# Substitutions in a minibinder against a HigA family antidote protein

The target was a bacterial addiction module antidote protein of the HigA family.

Target sequence: MKEIRISTHPGVILKEEFIVPLGITQAQLSKDLDVGIKTLSELYNEKRGITPLMALKLSEYFGTTPQFWLNLQNAYDLYKTYQKEKEALSKIAHKVA

Starting binder sequence: SPTPLDYFLGISKGRLPRALPKELVLKRIKVLDIIGSGKESFSEEEIEFIREFVKEARKALREKGLDKEFPDEDFDQFLELVEQ

Here is the predicted structure of the unmutated complex.
């Protein structure tokens, strides 16, 4: 199995690679996406993940695919889960390899 | 070895988009969408779009005197990963 990569939280990517460079305020984003300010704050602070609904909203807003956002979330979840469960996973026998 | 997306985010460090003119920030969004698609390889059209973005970004960064902060070598390595 290839190493599980360090993955940046998708909320941090949203803030640093999209929102800040385009000059979008959190209040403007909250209004435009119909999402609470607290929800956005938790997303930026890595306390909340991107749901499929949020991925769809962000894809419409920025012109990406929803898969872009869900792939970032999956990568982050795999990284966090692997770091937590590494020892237990190492005990699982390779049935097909 | 890092994916093209991971590598690009690493060299960007949240500072690259602020260094680029707005038109290139918008093209960068498409670059991110391509390299974050989950695909293992990219079409020739996608690769050419990324090459043109890199060419334009290097020029904009040199004009601002930011080529030490964003060296050509980092973009060269990024393109190598994209073209695998």
């Amino acid at each position: 199995m290839k190493e599980i990569r360090i993955s940046t939280h998708p909320g941090v990517i949203l803030k640093e690679e999209f929102i800040v460079p385009l000059g979008i305020t959190q209040a403007q984003l909250s209004k435009d996406l119909d999402v609470g300010i607290k929800t956005l704050s938790e997303l930026y602070n890595e306390k909340r993940g991107i749901t499929p609904l949020m991925a769809l909203k962000l894809s419409e807003y920025f012109g990406t695919t929803p898969q872009f956002w869900l792939n970032l979330q999956n990568a982050y979840d795999l990284y966090k889960t692997y770091q937590k469960e590494k020892e237990a996973l190492s005990k699982i026998a390779h049935k097909v390899a | 070895s890092p994916t093209p997306l991971d590598y690009f985010l690493g060299i960007s460090k949240g500072r690259l988009p602020r260094a680029l003119p707005k038109e290139l920030v918008l093209k960068r969004i498409k670059v991110l969408d391509i390299i974050g698609s989950g695909k293992e390889s990219f079409s020739e059209e996608e690769i050419e779009f990324i090459r043109e973005f890199v060419k334009e970004a290097r020029k904009a960064l040199r004009e601002k005197g930011l080529d030490k902060e964003f060296p050509d070598e980092d973009f060269d390595q990024f393109l190598e990963l994209v073209e695998q």

All structures and changes in binding described here were computed, not measured.

## The binder's N-terminal region and helix 3

The first mutant, P to T at position 17 of the binder, left predicted binding about level with the starting design, which served as the reference. P17, in helix 2, had rested against target E17 and P21. Threonine kept the P21 contact and hydrogen-bonded to target E17, as did the backbone of binder G14. The added polar contacts brought no clear benefit, and the substitution was not kept.

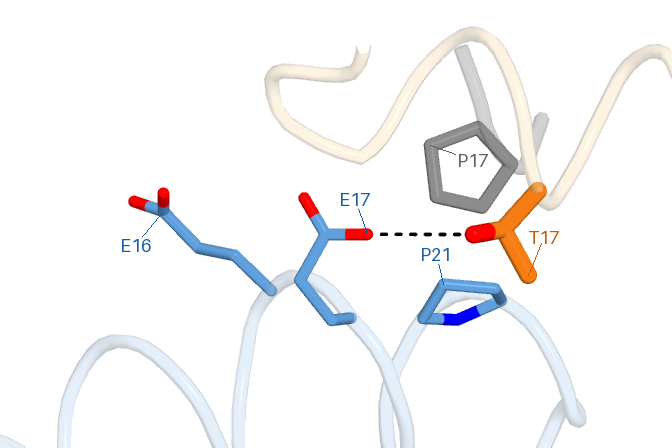
P to T at binder position 17, with the old side chain in gray, the new one in orange and target E16, E17 and P21 in blue. Only one of the repeated predictions is pictured each time, with dashes for its possible hydrogen bonds; only those that persist from model to model count as bonds in the text.

Combining P to A at position 2 with L to I at position 32 appeared to compromise modelled binding. Binder P2, in a loop, had only a glancing contact with target R5 to lose. L32, in helix 3, had lain against both target F18 and F68, whereas isoleucine reached only F68. Branching closer to the backbone may suit this aromatic pair less well, although the substitutions were not separated. The reference stood.

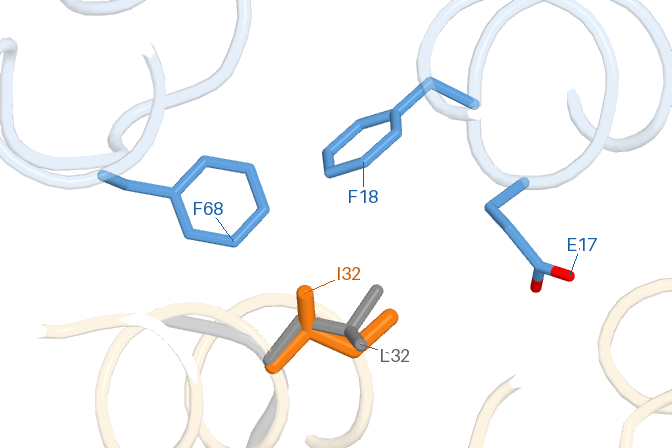
L to I at binder position 32, beside target E17, F18 and F68.

With S to N at position 1, predicted binding stayed put. The backbone of binder S1 had hydrogen-bonded to target R5, which asparagine merely brushed. This suggested that the bond at the tip of the chain contributed little. Serine was retained.

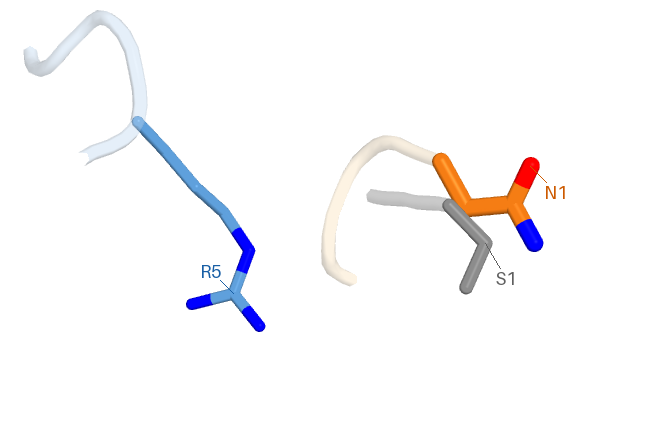
S to N at binder position 1, beside target R5.

Together, D to N at position 6 and I to L at position 29 pushed computed binding downward. Binder D6, in helix 1, had formed a salt bridge with target R5; the uncharged asparagine lost it and only grazed target I6. In helix 3, leucine kept the contact of I29 with target F18 and added target L22. The missing charge pair was a plausible cause, but the altered shape at position 29 could also have mattered. Neither substitution was kept.

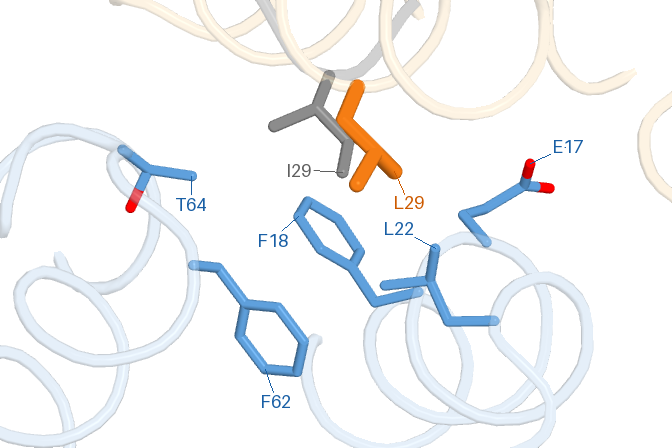
I to L at binder position 29, with target F18, L22, F62 and T64.

The mutant carrying L to G at position 5 and D to L at position 33 was expected to bind far more weakly than the reference. Binder L5 had made only marginal contact with target L72, while D33 had sat against target T64 and T65 and hydrogen-bonded to the latter. The mutant could not be placed reliably on the target, so its contacts could not be read, and it was discarded. Glycine may have destabilized helix 1, and a leucine side chain cannot supply the hydrogen bonds of aspartate.

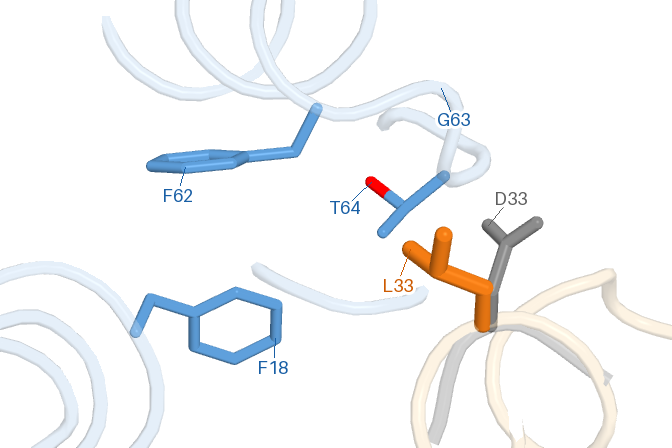
D to L at binder position 33, with the old binder laid onto the new pose near target F18, F62, G63 and T64.

According to the model, G to D at position 36 probably lowered affinity. At the end of helix 3, the backbones of binder G36 and S37 had hydrogen-bonded to target N71. Aspartate lay against target F68 instead, and those bonds disappeared, along with hydrogen bonds from binder S12 and R28 to target E17. New contacts from binder V25 and L26 to target P21 and L22, respectively, did not compensate. Glycine, which may allow the backbone a close approach, was retained.

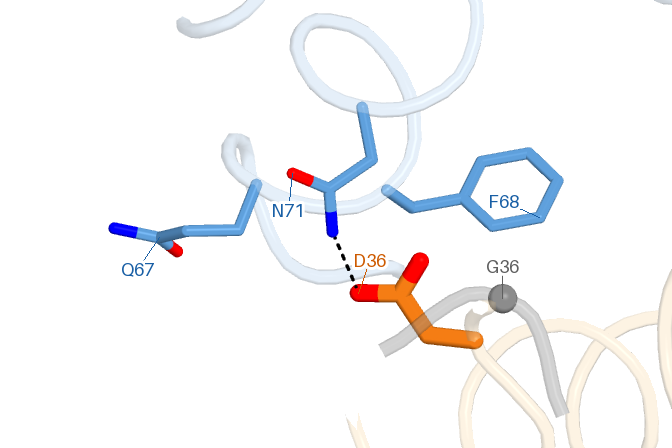
G to D at binder position 36, with target Q67, F68 and N71.

S to Q at position 1 of the binder left predicted binding flat, and the reference was unchanged. Like asparagine, glutamine gave up the backbone hydrogen bond to target R5 and kept only a faint contact, again suggesting that this bond was dispensable.

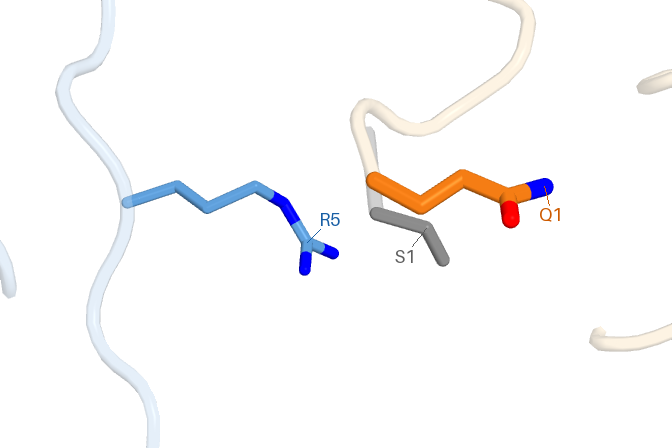
S to Q at binder position 1, beside target R5.

In the calculations, D to E at position 6 with I to R at position 29 appeared to compromise binding severely. Glutamate preserved the charge of binder D6 but not its salt bridge to target R5, so side-chain length may matter there. Arginine hydrogen-bonded to the backbone of target F62 but gave up the contact with target F18, placing a charge where a nonpolar group had been. Either substitution could have caused the decline, and both were dropped.

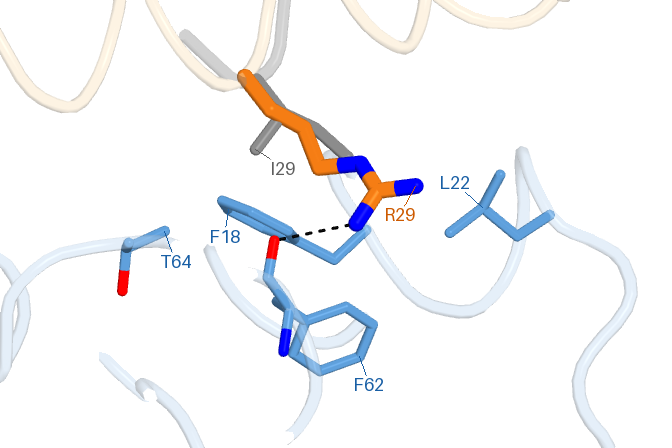
I to R at binder position 29, with target F18, L22, F62 and T64.

## Around the target helix bearing E17, P21 and L22

With L to K at position 26 and I to V at position 35, predicted binding went up, and this mutant became the reference. Both positions lay in helix 3. Binder L26 had only skimmed target L22, and lysine made no lasting contact; neither residue at position 35 engaged the target. The hydrogen bond from binder S1 to target R5 was lost. The contacts did not explain the gain, though lysine may suit a largely exposed site better than leucine.

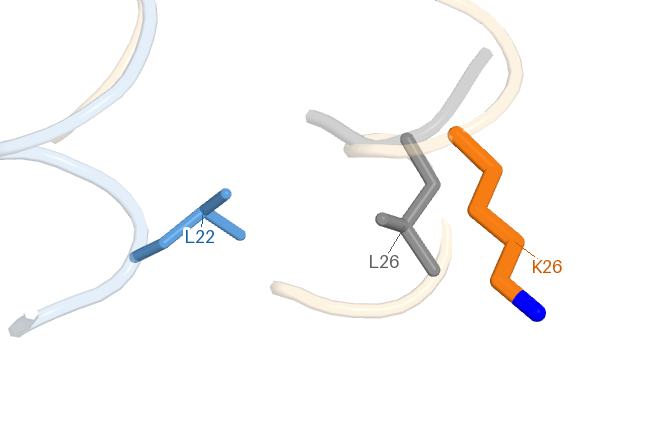
L to K at binder position 26, beside target L22.

F to L at position 8 and P to A at position 17 together pushed computed binding upward, and both were carried forward. Binder position 8, in helix 1, had no persistent target contact before or after. Alanine lay against target P21 as proline had, while binder R28 lost its hydrogen bond to the backbone of target E17. No new contact accounted for the result. An effect on the binder's own fold was possible, since alanine generally suits helices, but neither substitution could be credited alone.

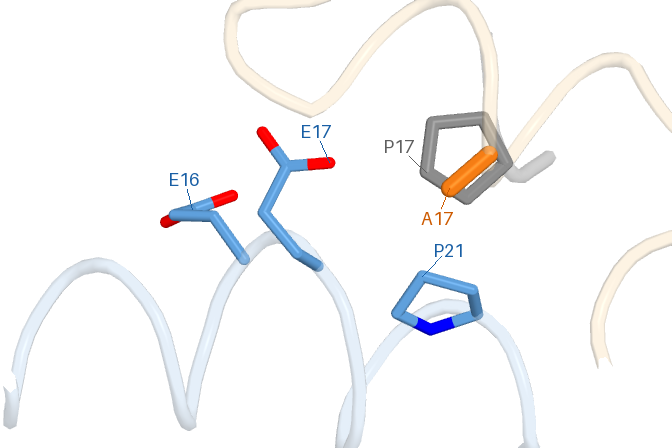
P to A at binder position 17, with target E16, E17 and P21.

The mutant with R to M at position 28 was expected to bind more tightly than the reference, and replaced it. Binder R28, in helix 3, had formed a salt bridge with target E17, a residue that methionine scarcely reached. The contacts alone therefore gave no reason for the improvement. One possibility was that the salt bridge had not repaid the cost of partly removing arginine from water.

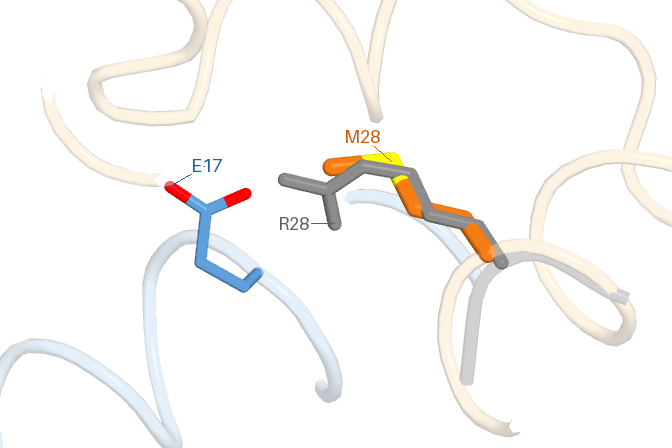
R to M at binder position 28, beside target E17.

In the model, V to G at position 25 probably lowered affinity, and by a large margin. Binder V25, in helix 3, had nestled against target P21 and L22, and glycine held neither. The salt bridge from binder R18 to target E16 also vanished, as did the packing of binder K22 against target L22. Valine, which was retained, seemed to fill a hydrophobic site that supported neighboring contacts; glycine may also have loosened the helix.

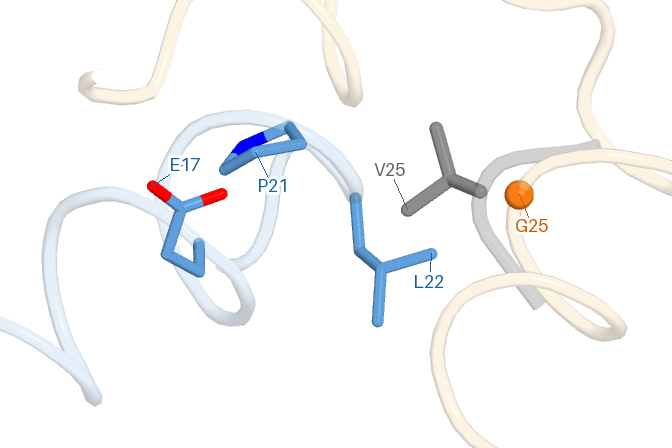
V to G at binder position 25, with target E17, P21 and L22.

L to M at position 9 with I to M at position 29 sent predicted binding far below the reference. In helix 1, binder M9 still met target I13 and E17, while M29 kept target F18 and added L22. However, binder K22 and V25 both lost their packing against target L22. The longer, more flexible methionines may have disturbed a close fit despite being hydrophobic. Their separate effects were unresolved, and neither was kept.

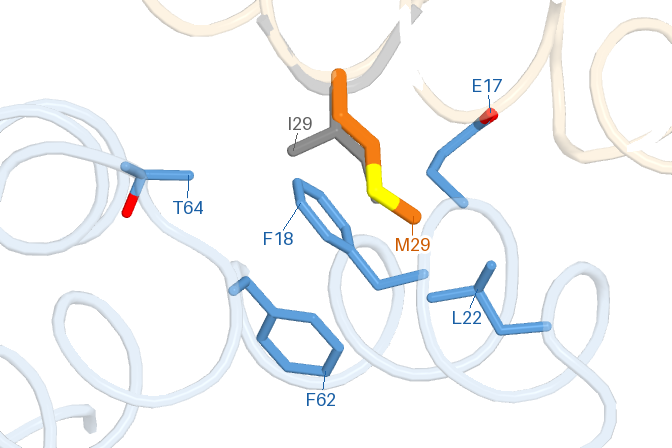
I to M at binder position 29, with target F18, L22, F62 and T64.

K to I at position 22 appeared neutral for modelled binding. Binder K22, in helix 3, had lain along target L22 and hydrogen-bonded to its backbone; isoleucine kept only the packing. Binder I29 gained contact with target L22, and the bond from binder S1 to target R5, present again in the reference, was lost. Nonpolar gains may have balanced polar losses, and the reference stood.

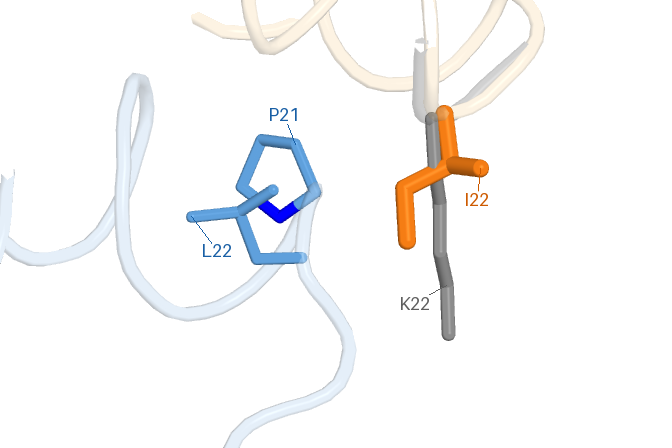
K to I at binder position 22, with target P21 and L22.

## Binder helices 1 and 2 and the C-terminal end of helix 3

With L to F at position 9 and R to K at position 18, predicted binding went down sharply. Phenylalanine kept the contacts of binder L9 with target I13 and E17. In helix 2, R18 had formed a salt bridge with target E16 and stretched across target V20 and P21, but lysine retained only V20. Binder S1, K22 and V25 also lost interactions with target R5, L22 and P21, respectively. The bulkier ring, the shorter reach of lysine, or both may have shifted the binder, and the mutant was set aside.

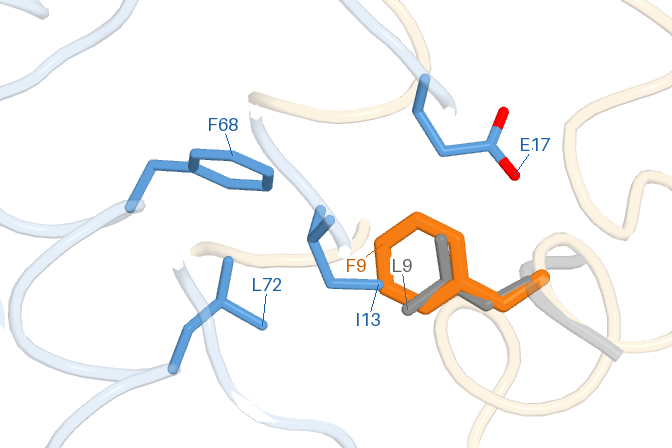
L to F at binder position 9, with target I13, E17, F68 and L72.

D to W at position 6 and L to I at position 32 pushed computed binding steeply downward and were not kept. In the reference, binder D6 had paired with target R5, and L32 had spanned target F18 and F68. No dependable binding arrangement emerged for the mutant, so the cause was uncertain. Tryptophan removed the charge and added bulk, while isoleucine may have fitted the aromatic pair poorly.

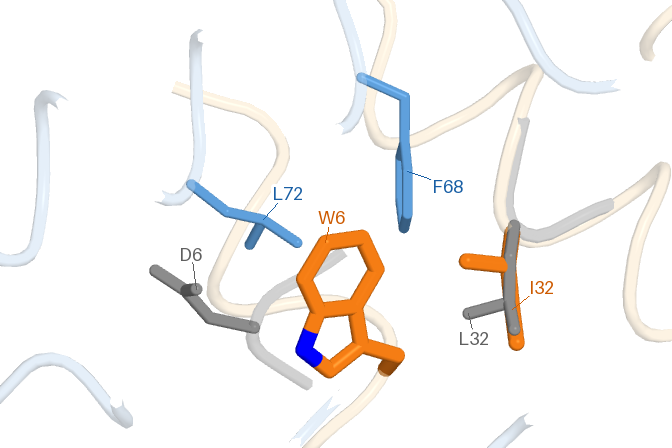
D to W at binder position 6 and L to I at position 32, with the old binder laid onto the new pose near target F68 and L72.

On its own, D to L at position 33 was expected to make binding far weaker than that of the reference. Leucine lay against target T65 and F68, but lacked the hydrogen bonds that binder D33 had made to the backbone and side chain of T65. This substitution was thus sufficient for a large predicted loss without the earlier change at position 5. The site seemed to need a hydrogen-bond acceptor, and aspartate was retained.

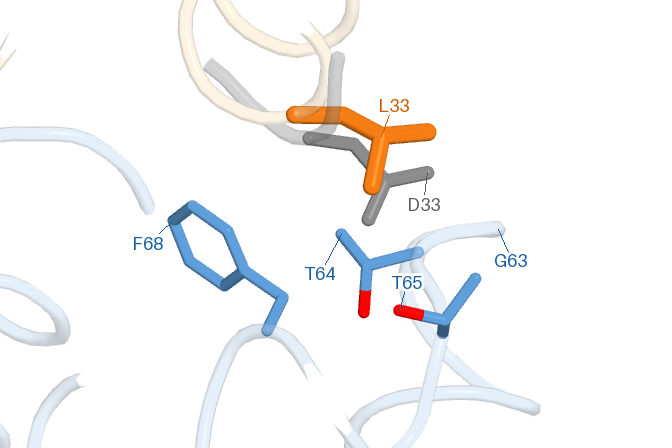
D to L at binder position 33, with target G63, T64, T65 and F68.

## The interface as a whole

The best design carried F to L at position 8, P to A at position 17, L to K at position 26, R to M at position 28 and I to V at position 35. It was predicted to bind far better than the starting design, with a confidently modelled interface.

Final binder sequence: SPTPLDYLLGISKGRLARALPKELVKKMIKVLDIVGSGKESFSEEEIEFIREFVKEARKALREKGLDKEFPDEDFDQFLELVEQ

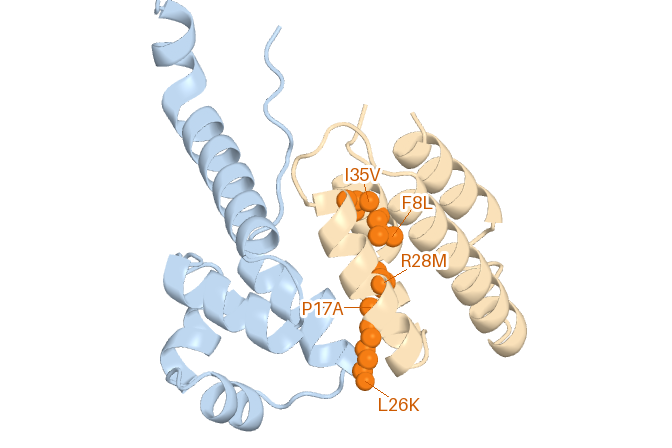
The final complex, with the target in pale blue, the binder in pale orange and side chains that differ from the start as orange spheres.

The gains arose at binder positions with little or no target contact, or alongside a retained contact at position 17, and from giving up the salt bridge at position 28. Only methionine at position 28 was isolated as beneficial. Positions 1 and 22 tolerated the replacements tried.

At the center of the interface, the predictions favored branched aliphatic side chains on the binder: L9 against target I13 and E17, V25 against P21 and L22, I29 against F18, and L32 against F18 and F68. Removing the side chain at position 25 was strongly disfavored. Replacements at positions 9, 29 and 32 also fared poorly, even when conservative, but were only tested alongside other substitutions.

Around that center, the predictions favored aspartate at binder position 33 to hydrogen-bond with target T65, and glycine at position 36, where the backbone met target N71. Paired substitutions gave less direct support for binder D6 opposite target R5 and binder R18 opposite target E16. The predictions argued against placing leucine at position 33 or aspartate at position 36, and against assuming that a side chain of the same charge or similar hydrophobicity would preserve the fit.